Engineer: The target is a HIRAN domain-containing protein from the Terrabacteria group: MANTASSICVVEETTVAGTRHVPGVAEMAEGYAKGERFSLVRDAANRFDPWAVEVRDGQDRRIGYVSCECNEFVGRLLDGGKSVEGRLTSREQVGAWCRLVMEVHLND

The starting antibody Fv, with heavy (HC) and light (LC) chains each numbered sequentially, is: VH: QVQLVQSGAEVKKPGASVKVSCKASGYSFTYYKTNWVRQAPGQGLEWMGDILPIMDFIQYDKKFQGRVTMTRDTSISTAYMELSRLRSDDTAVYYCARGGSSSSGDGDLAVWGQGTTVTVSS VL: DIQMTQSPSFLSASVGDRVTITCRASQGINNYLAWYQQKPEKAPKRLIYAADDLSSGVPSRFSGSGSGTEFTLTISSLQPEDFATYYCQQDFDTPYTFGQGTKLEIK

Here is the predicted structure of the unmutated complex.
Amino acid sequence: MANTASSICVVEETTVAGTRHVPGVAEMAEGYAKGERFSLVRDAANRFDPWAVEVRDGQDRRIGYVSCECNEFVGRLLDGGKSVEGRLTSREQVGAWCRLVMEVHLND
Amino acid sequence: QVQLVQSGAEVKKPGASVKVSCKASGYSFTYYKTNWVRQAPGQGLEWMGDILPIMDFIQYDKKFQGRVTMTRDTSISTAYMELSRLRSDDTAVYYCARGGSSSSGDGDLAVWGQGTTVTVSS
Amino acid sequence: DIQMTQSPSFLSASVGDRVTITCRASQGINNYLAWYQQKPEKAPKRLIYAADDLSSGVPSRFSGSGSGTEFTLTISSLQPEDFATYYCQQDFDTPYTFGQGTKLEIK
Repeated sequence: MANTASSICVVEETTVAGTRHVPGVAEMAEGYAKGERFSLVRDAANRFDPWAVEVRDGQDRRIGYVSCECNEFVGRLLDGGKSVEGRLTSREQVGAWCRLVMEVHLND
Repeated sequence: QVQLVQSGAEVKKPGASVKVSCKASGYSFTYYKTNWVRQAPGQGLEWMGDILPIMDFIQYDKKFQGRVTMTRDTSISTAYMELSRLRSDDTAVYYCARGGSSSSGDGDLAVWGQGTTVTVSS
Repeated sequence: DIQMTQSPSFLSASVGDRVTITCRASQGINNYLAWYQQKPEKAPKRLIYAADDLSSGVPSRFSGSGSGTEFTLTISSLQPEDFATYYCQQDFDTPYTFGQGTKLEIK
């Protein structure tokens, strides 16, 4: 039995930042279903933002970043050792890219 | 408050270069596109390109490729646009503008700088 | 490139009039369209984004509608401060092109 029955949605709606500039993102996103799980990976050495958190799909491909409106919050949870993930709530194809909206869930 | 403040007016001769600065305040500079748009006297608006620091990504309209360079200094929240080999038809007001959301995928222009007049004449 | 065509290019109207400006895209752009107002010697100001979302601080007499290739900006009751040039812009795909503009003047 998977130990995933209990989680708390800690961010109800946030757009994955930077997807417009991920090569092939529209094709990748065609395979994503509602509820698709995204890994959130702390990028503490990011030269542009010390609170950067990467969003990665199930194939460990970076598809963007956690938005600056909540990335410090998410980053602090990750630095504190908490299990945190993204879950896709909507996607919209826009030309060669896609707009991805997710929830952030705390699994502990 | 969100604002963009640009460098002052420039007068240049044909063949020269101009570098316009755009200092951002009131928002997380690295997560928003900074766009450059120009407007020749009596004419409409022309998108030139944009830059998105968090993705380390820059793109230009093809008509300016080879003459335009867009850069940034994130330590001072400032974007730059340099246009080289200036011609008289580059005379215009040059604007910087921030994209509409922190999602960094949107290309609408929510906040504009005051504009920088560049005059190219002999 | 996606071409944006506005109509009319010039519009003369009186205070209190209902004004409609249209914008046509050369291909489908879903709702990735914004409207801007520009007064002489000023930077443009965004009025509408995502075809029908009103920007913060913009009076409710401004509204946008449309999707796909046909879009409309409406001013329900024209005020003296609304005399300006209006531009549409698509943000569906690069280059993010503008319409040629609609100059709205006092009749």

Analyst: All structures and binding effects here are computed predictions that experiments would have to confirm.

Engineer: What does the first trial, HC p.Phe57Tyr + LC p.Phe92Tyr, do?

Analyst: Predicted affinity increases greatly, making this the working design. The starting antibody has no reliable placement on the target. Now HC Tyr57 rests against target His21 and Pro23, with a backbone hydrogen bond to His21, while LC Tyr92 meets target Val94 and Gly95. Neither swap can take sole credit.

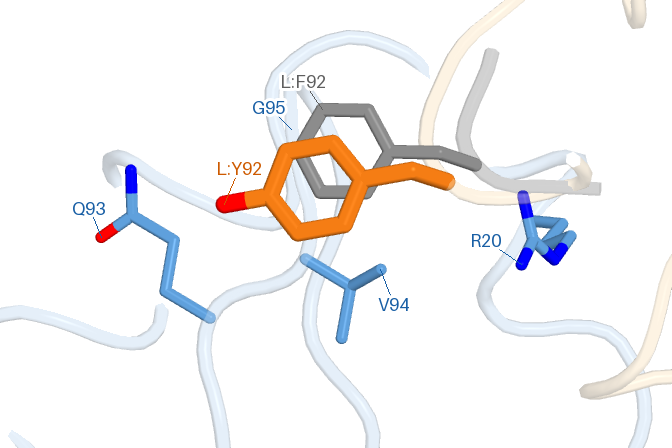
LC p.Phe92Tyr, old side chain gray and new orange, with target Arg20, Gln93, Val94 and Gly95 in blue. Each close-up shows one of several predicted models, with close polar atoms joined by dashes; only those that persist from model to model count as bonds in the text.

Engineer: What about LC p.Tyr96Arg?

Analyst: Predicted affinity decreases, so the tyrosine stays. It hydrogen-bonds to target Arg20 and lies against it. The replacement puts a positive charge beside that arginine, which probably repels it.

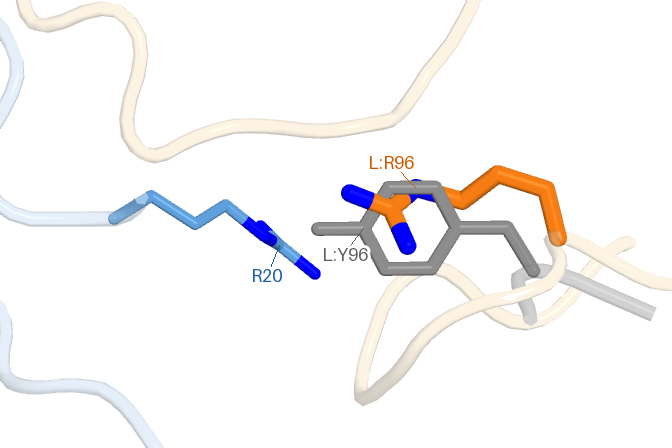
LC p.Tyr96Arg with target Arg20.

Engineer: And HC p.Lys33Ala + HC p.Gly105Phe?

Analyst: The pair increases predicted affinity and joins the working design. HC Ala33 gives up the lysine's packing but removes a positive charge near target Arg20. In CDR-H3, HC Phe105 keeps the backbone hydrogen bond to Arg20 and adds packing against target Thr15, Trp97 and Arg99. Less repulsion and more buried surface may both contribute.

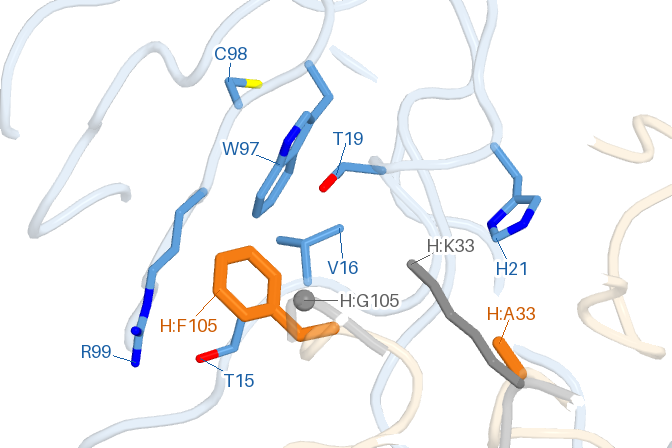
HC p.Lys33Ala + HC p.Gly105Phe with target Thr15, His21, Trp97 and Arg99.

Engineer: How does HC p.Leu52Asp + HC p.Ser104Thr fare?

Analyst: Predicted affinity decreases sharply. HC Asp52 touches target His21 as leucine does and adds a hydrogen bond, but HC Asp50 loses its own bond to that histidine, and HC Tyr31 its bond to target Asn71. HC Thr104 adds only glancing contacts. The losses may outweigh the gain.

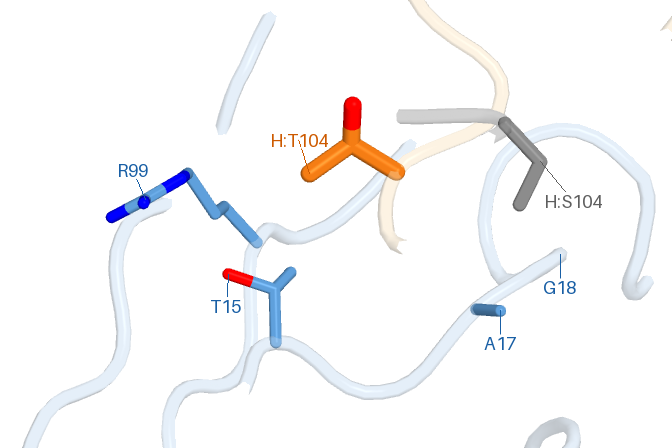
HC p.Ser104Thr with target Thr15, Ala17, Gly18 and Arg99.

Engineer: What comes of HC p.Gly107Ala?

Analyst: Predicted affinity increases, and the swap is kept. The glycine only grazes target Arg20 and the alanine makes no lasting contact, so the effect looks indirect, perhaps a stiffer CDR-H3. HC Phe105 gains packing against target Val94 and Cys98, and LC Asp93 replaces LC Tyr92 in hydrogen-bonding to target Trp97.

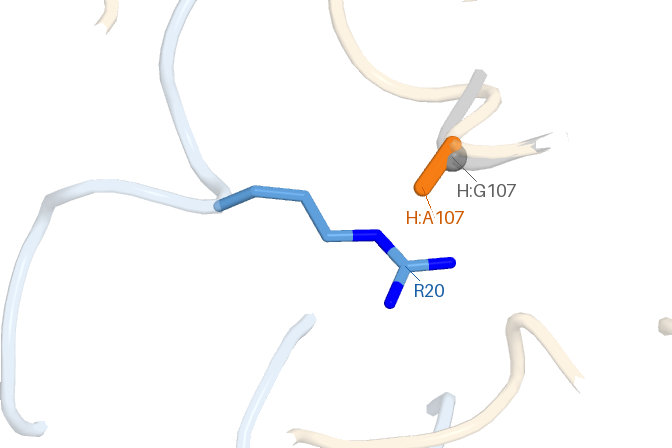
HC p.Gly107Ala with target Arg20.

Engineer: And HC p.Thr30Asp + HC p.Tyr31Phe, in CDR-H1?

Analyst: There is a large decrease in predicted affinity. HC Asp30 gains a salt bridge to target Arg47 but loses threonine's hydrogen bond to the Phe48 backbone. HC Phe31, lacking a hydroxyl, loses the bonds to target Asp49 and Asn71. The salt bridge apparently cannot compensate.

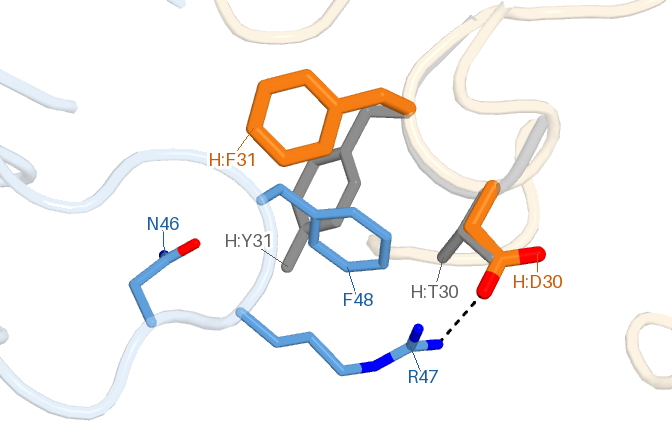
HC p.Thr30Asp + HC p.Tyr31Phe with target Asn46, Arg47 and Phe48, the old binder overlaid on the new pose.

Engineer: What does HC p.Ala33Thr do?

Analyst: Predicted affinity is about the same, and alanine stays. Both residues merely brush target His21, suggesting that either small, uncharged side chain fits.

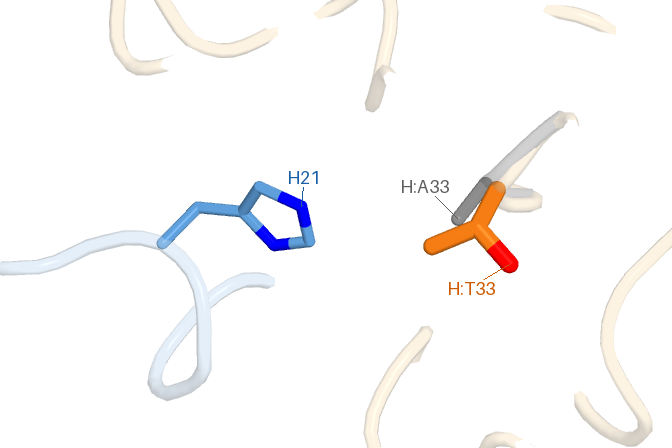
HC p.Ala33Thr with target His21.

Engineer: How about HC p.Asp106Asn + LC p.Asp93Ser?

Analyst: Predicted affinity decreases steeply. Neutral HC Asn106 loses the salt bridge to target Arg99, and the shorter LC Ser93 loses hydrogen bonds to target Trp97 and the Ala96 backbone. Either loss could be responsible.

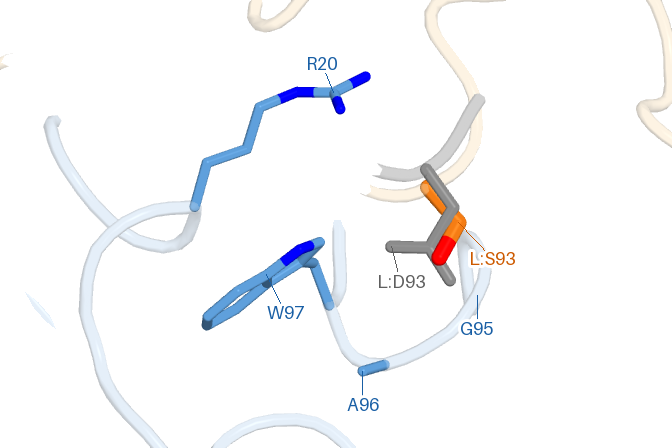
LC p.Asp93Ser with target Arg20, Gly95, Ala96 and Trp97.

Engineer: And HC p.Ser103Lys + LC p.Asn30His?

Analyst: This trial greatly decreases predicted affinity. HC Ser103 sits against target Thr15, whereas the lysine reaches Cys68. LC His30 turns a faint contact with target Glu92 into a hydrogen bond. These contacts do not explain the decrease.

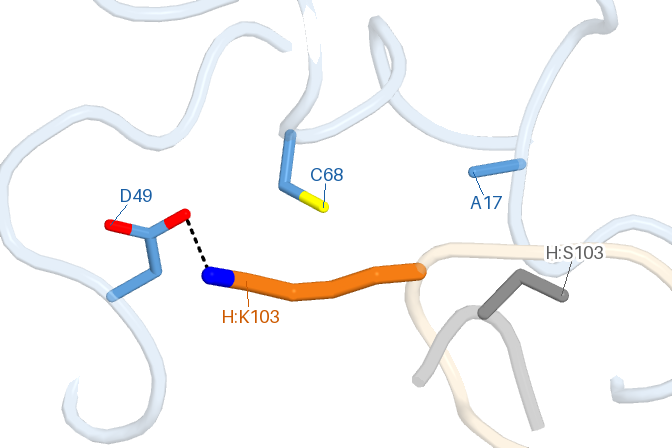
HC p.Ser103Lys with target Ala17, Asp49 and Cys68, the old binder overlaid on the new pose.

Engineer: What happens with HC p.Tyr31Lys + HC p.Met55His?

Analyst: Predicted affinity decreases markedly. HC Lys31 still touches target Cys68 but lacks tyrosine's bonds to Asp49 and Asn71. HC His55 retains target Tyr65 but misses Gly18 and His21, which the flexible methionine reaches. Both swaps plausibly loosen the fit.

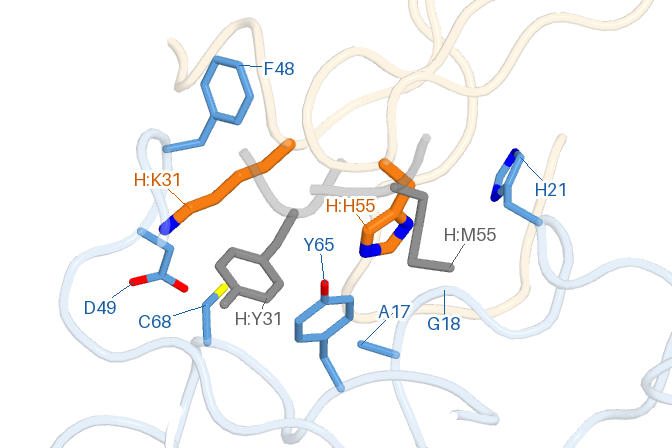
HC p.Tyr31Lys + HC p.Met55His with target Gly18, His21, Asp49, Tyr65 and Cys68.

Engineer: And LC p.Tyr32Ala, in CDR-L1?

Analyst: That alone brings a large decrease in predicted affinity. The tyrosine hydrogen-bonds to target Glu92 and Arg99 and leans on Glu92 and Val94. Alanine holds none of these, presumably being too short.

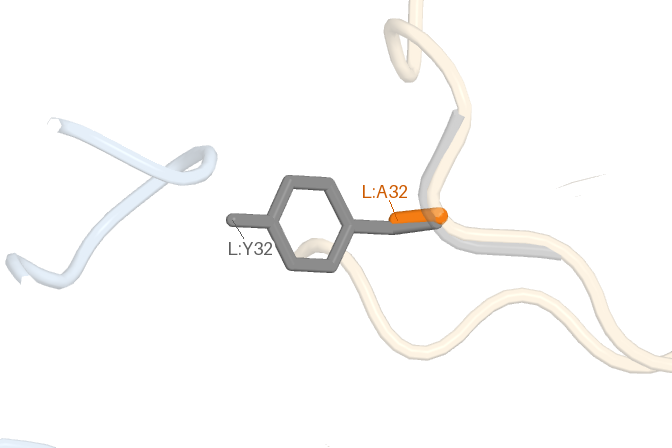
LC p.Tyr32Ala, the old binder overlaid on the new pose, with no target residue near enough to draw.

Engineer: What about HC p.Ser102Asn + HC p.Ser103Arg?

Analyst: Predicted affinity decreases greatly. HC Asn102 loses serine's hydrogen bond to target Glu69, while HC Arg103 leaves target Thr15 for a salt bridge with Glu69. This stretch of CDR-H3 may need small residues more than a charge pair.

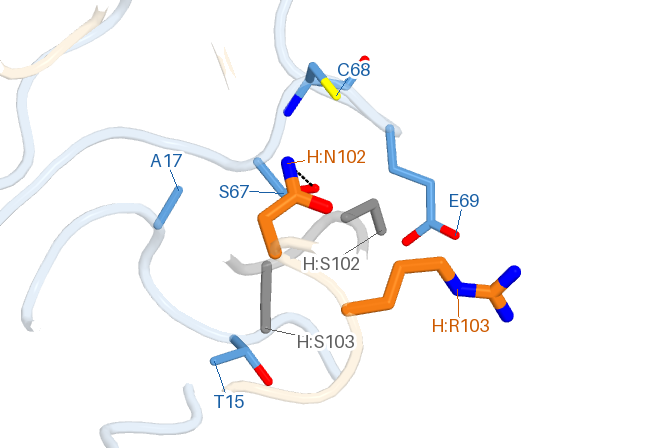
HC p.Ser102Asn + HC p.Ser103Arg with target Thr15, Ala17, Ser67, Cys68 and Glu69.

Engineer: How does LC p.Tyr96Leu compare with the working design?

Analyst: Predicted affinity is essentially unchanged, so tyrosine remains. Leucine gives up the hydrogen bond to target Arg20 at little apparent cost. That suggests arginine's penalty at this position comes from its charge more than from the missing bond.

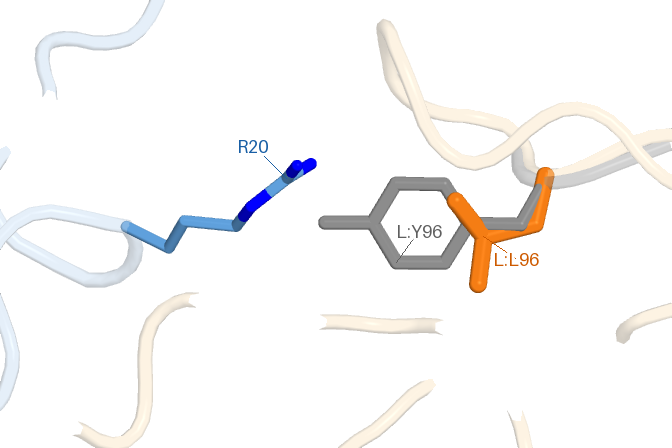
LC p.Tyr96Leu with target Arg20.

Engineer: And HC p.Gln59Phe + LC p.Asp91Lys?

Analyst: Predicted affinity decreases sharply, and the antibody can no longer be placed with confidence. In the working design, HC Gln59 contacts target His21 and Trp97, and the LC Asp91 backbone bonds to target Arg20. Lysine might repel that arginine, but no dependable structure shows it.

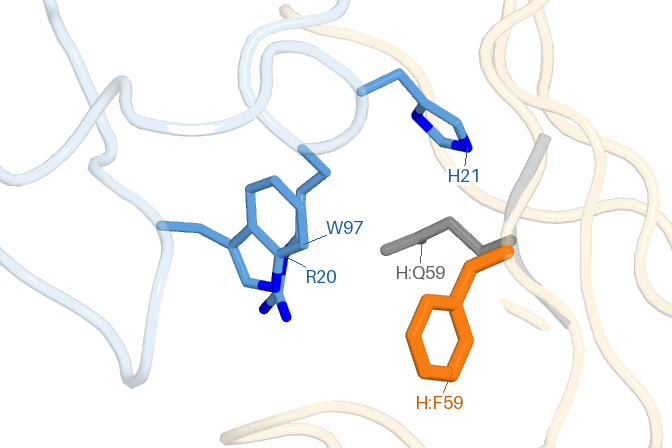
HC p.Gln59Phe overlaid on the earlier pose, with target Arg20, His21 and Trp97.

Engineer: What follows from HC p.Ile54Asn + HC p.Phe105Glu?

Analyst: A large decrease in predicted affinity, with the binding geometry left uncertain. HC Ile54 normally rests on target Tyr65, and HC Phe105 on target Arg20, Val94, Cys98 and Arg99. Polar replacements probably suit these packing roles poorly.

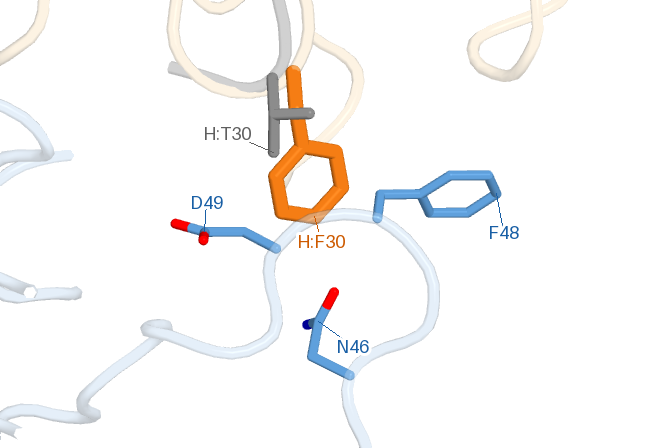
HC p.Thr30Phe with target Asn46, Phe48 and Asp49.

Engineer: And HC p.Thr30Phe + HC p.Asp50His, the trial just before that pair?

Analyst: Predicted affinity decreases steeply against the same working design. HC Phe30 touches target Asn46 and Phe48 but lacks threonine's bond to the Phe48 backbone, and HC His50 loses aspartate's bond to target His21. Added bulk seems a poor substitute for these hydrogen bonds.

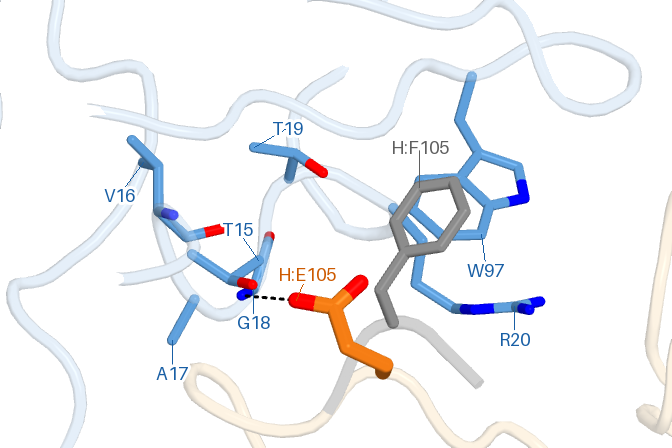
HC p.Phe105Glu with target Thr15, Gly18, Arg20 and Trp97.

Engineer: How about HC p.Tyr31Val + LC p.Asp93Trp?

Analyst: Together they greatly decrease predicted affinity. HC Val31 only skims target Cys68, losing the bonds to Asp49 and Asn71. LC Trp93 lies against target Gly95 and Ala96 without aspartate's bonds to Ala96 and Trp97. Lost polar contacts are the likely cost.

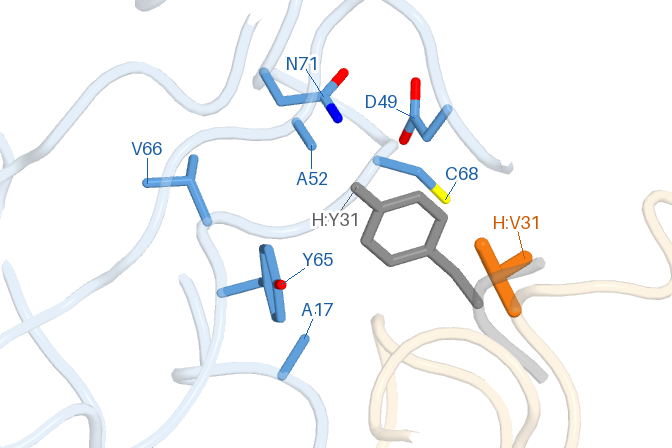
HC p.Tyr31Val with target Asp49, Tyr65, Cys68 and Asn71.

Engineer: And LC p.Tyr92Leu?

Analyst: Predicted affinity decreases. Leucine preserves the backbone bond to target Arg20 and the packing against Val94 and Gly95, but not tyrosine's hydrogen bond to the Gly95 backbone, which may account for the difference.

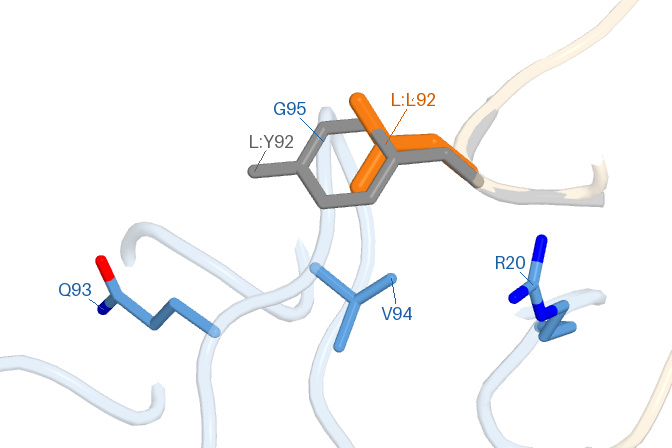
LC p.Tyr92Leu with target Arg20, Gln93, Val94 and Gly95.

Engineer: Which design comes out best overall?

Analyst: The working design from the fifth trial, with predicted affinity far above the start. It carries HC p.Lys33Ala + HC p.Phe57Tyr + HC p.Gly105Phe + HC p.Gly107Ala + LC p.Phe92Tyr: VH: QVQLVQSGAEVKKPGASVKVSCKASGYSFTYYATNWVRQAPGQGLEWMGDILPIMDYIQYDKKFQGRVTMTRDTSISTAYMELSRLRSDDTAVYYCARGGSSSSFDADLAVWGQGTTVTVSS VL: DIQMTQSPSFLSASVGDRVTITCRASQGINNYLAWYQQKPEKAPKRLIYAADDLSSGVPSRFSGSGSGTEFTLTISSLQPEDFATYYCQQDYDTPYTFGQGTKLEIK

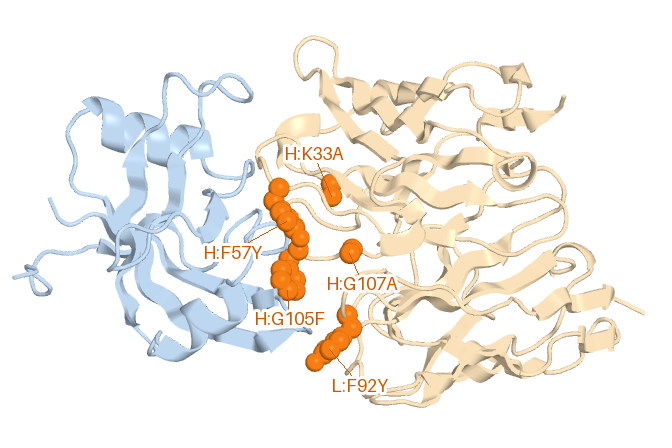
The whole final complex, target pale blue and binder pale orange, with side chains that differ from the start as orange spheres.

Engineer: What does this target want from a binder?

Analyst: The predictions favor aromatic packing from HC Phe105 and HC Tyr57 around the target's Arg20 to Pro23 loop, supported by hydrophobic HC Leu52, Ile54 and Met55. They favor hydrogen-bonding tyrosines at HC 31, facing target Asp49 and Asn71, at LC 32, facing Glu92 and Arg99, and at LC 92, facing Gly95. Aspartates at HC 50, HC 106 and LC 93 engage target His21, Arg99 and Trp97 respectively, and HC Thr30 holds the target's Phe48 backbone. Small residues suit HC 33, 102 and 103, with alanine preferred over glycine at HC 107. Many of these preferences rest on paired swaps, so those at LC 32, LC 92 and HC 107 are the firmest.

The predictions disfavor positive charge near target Arg20, polar residues in the hydrophobic contacts, and trading the main hydrogen bonds for bulk or a new salt bridge.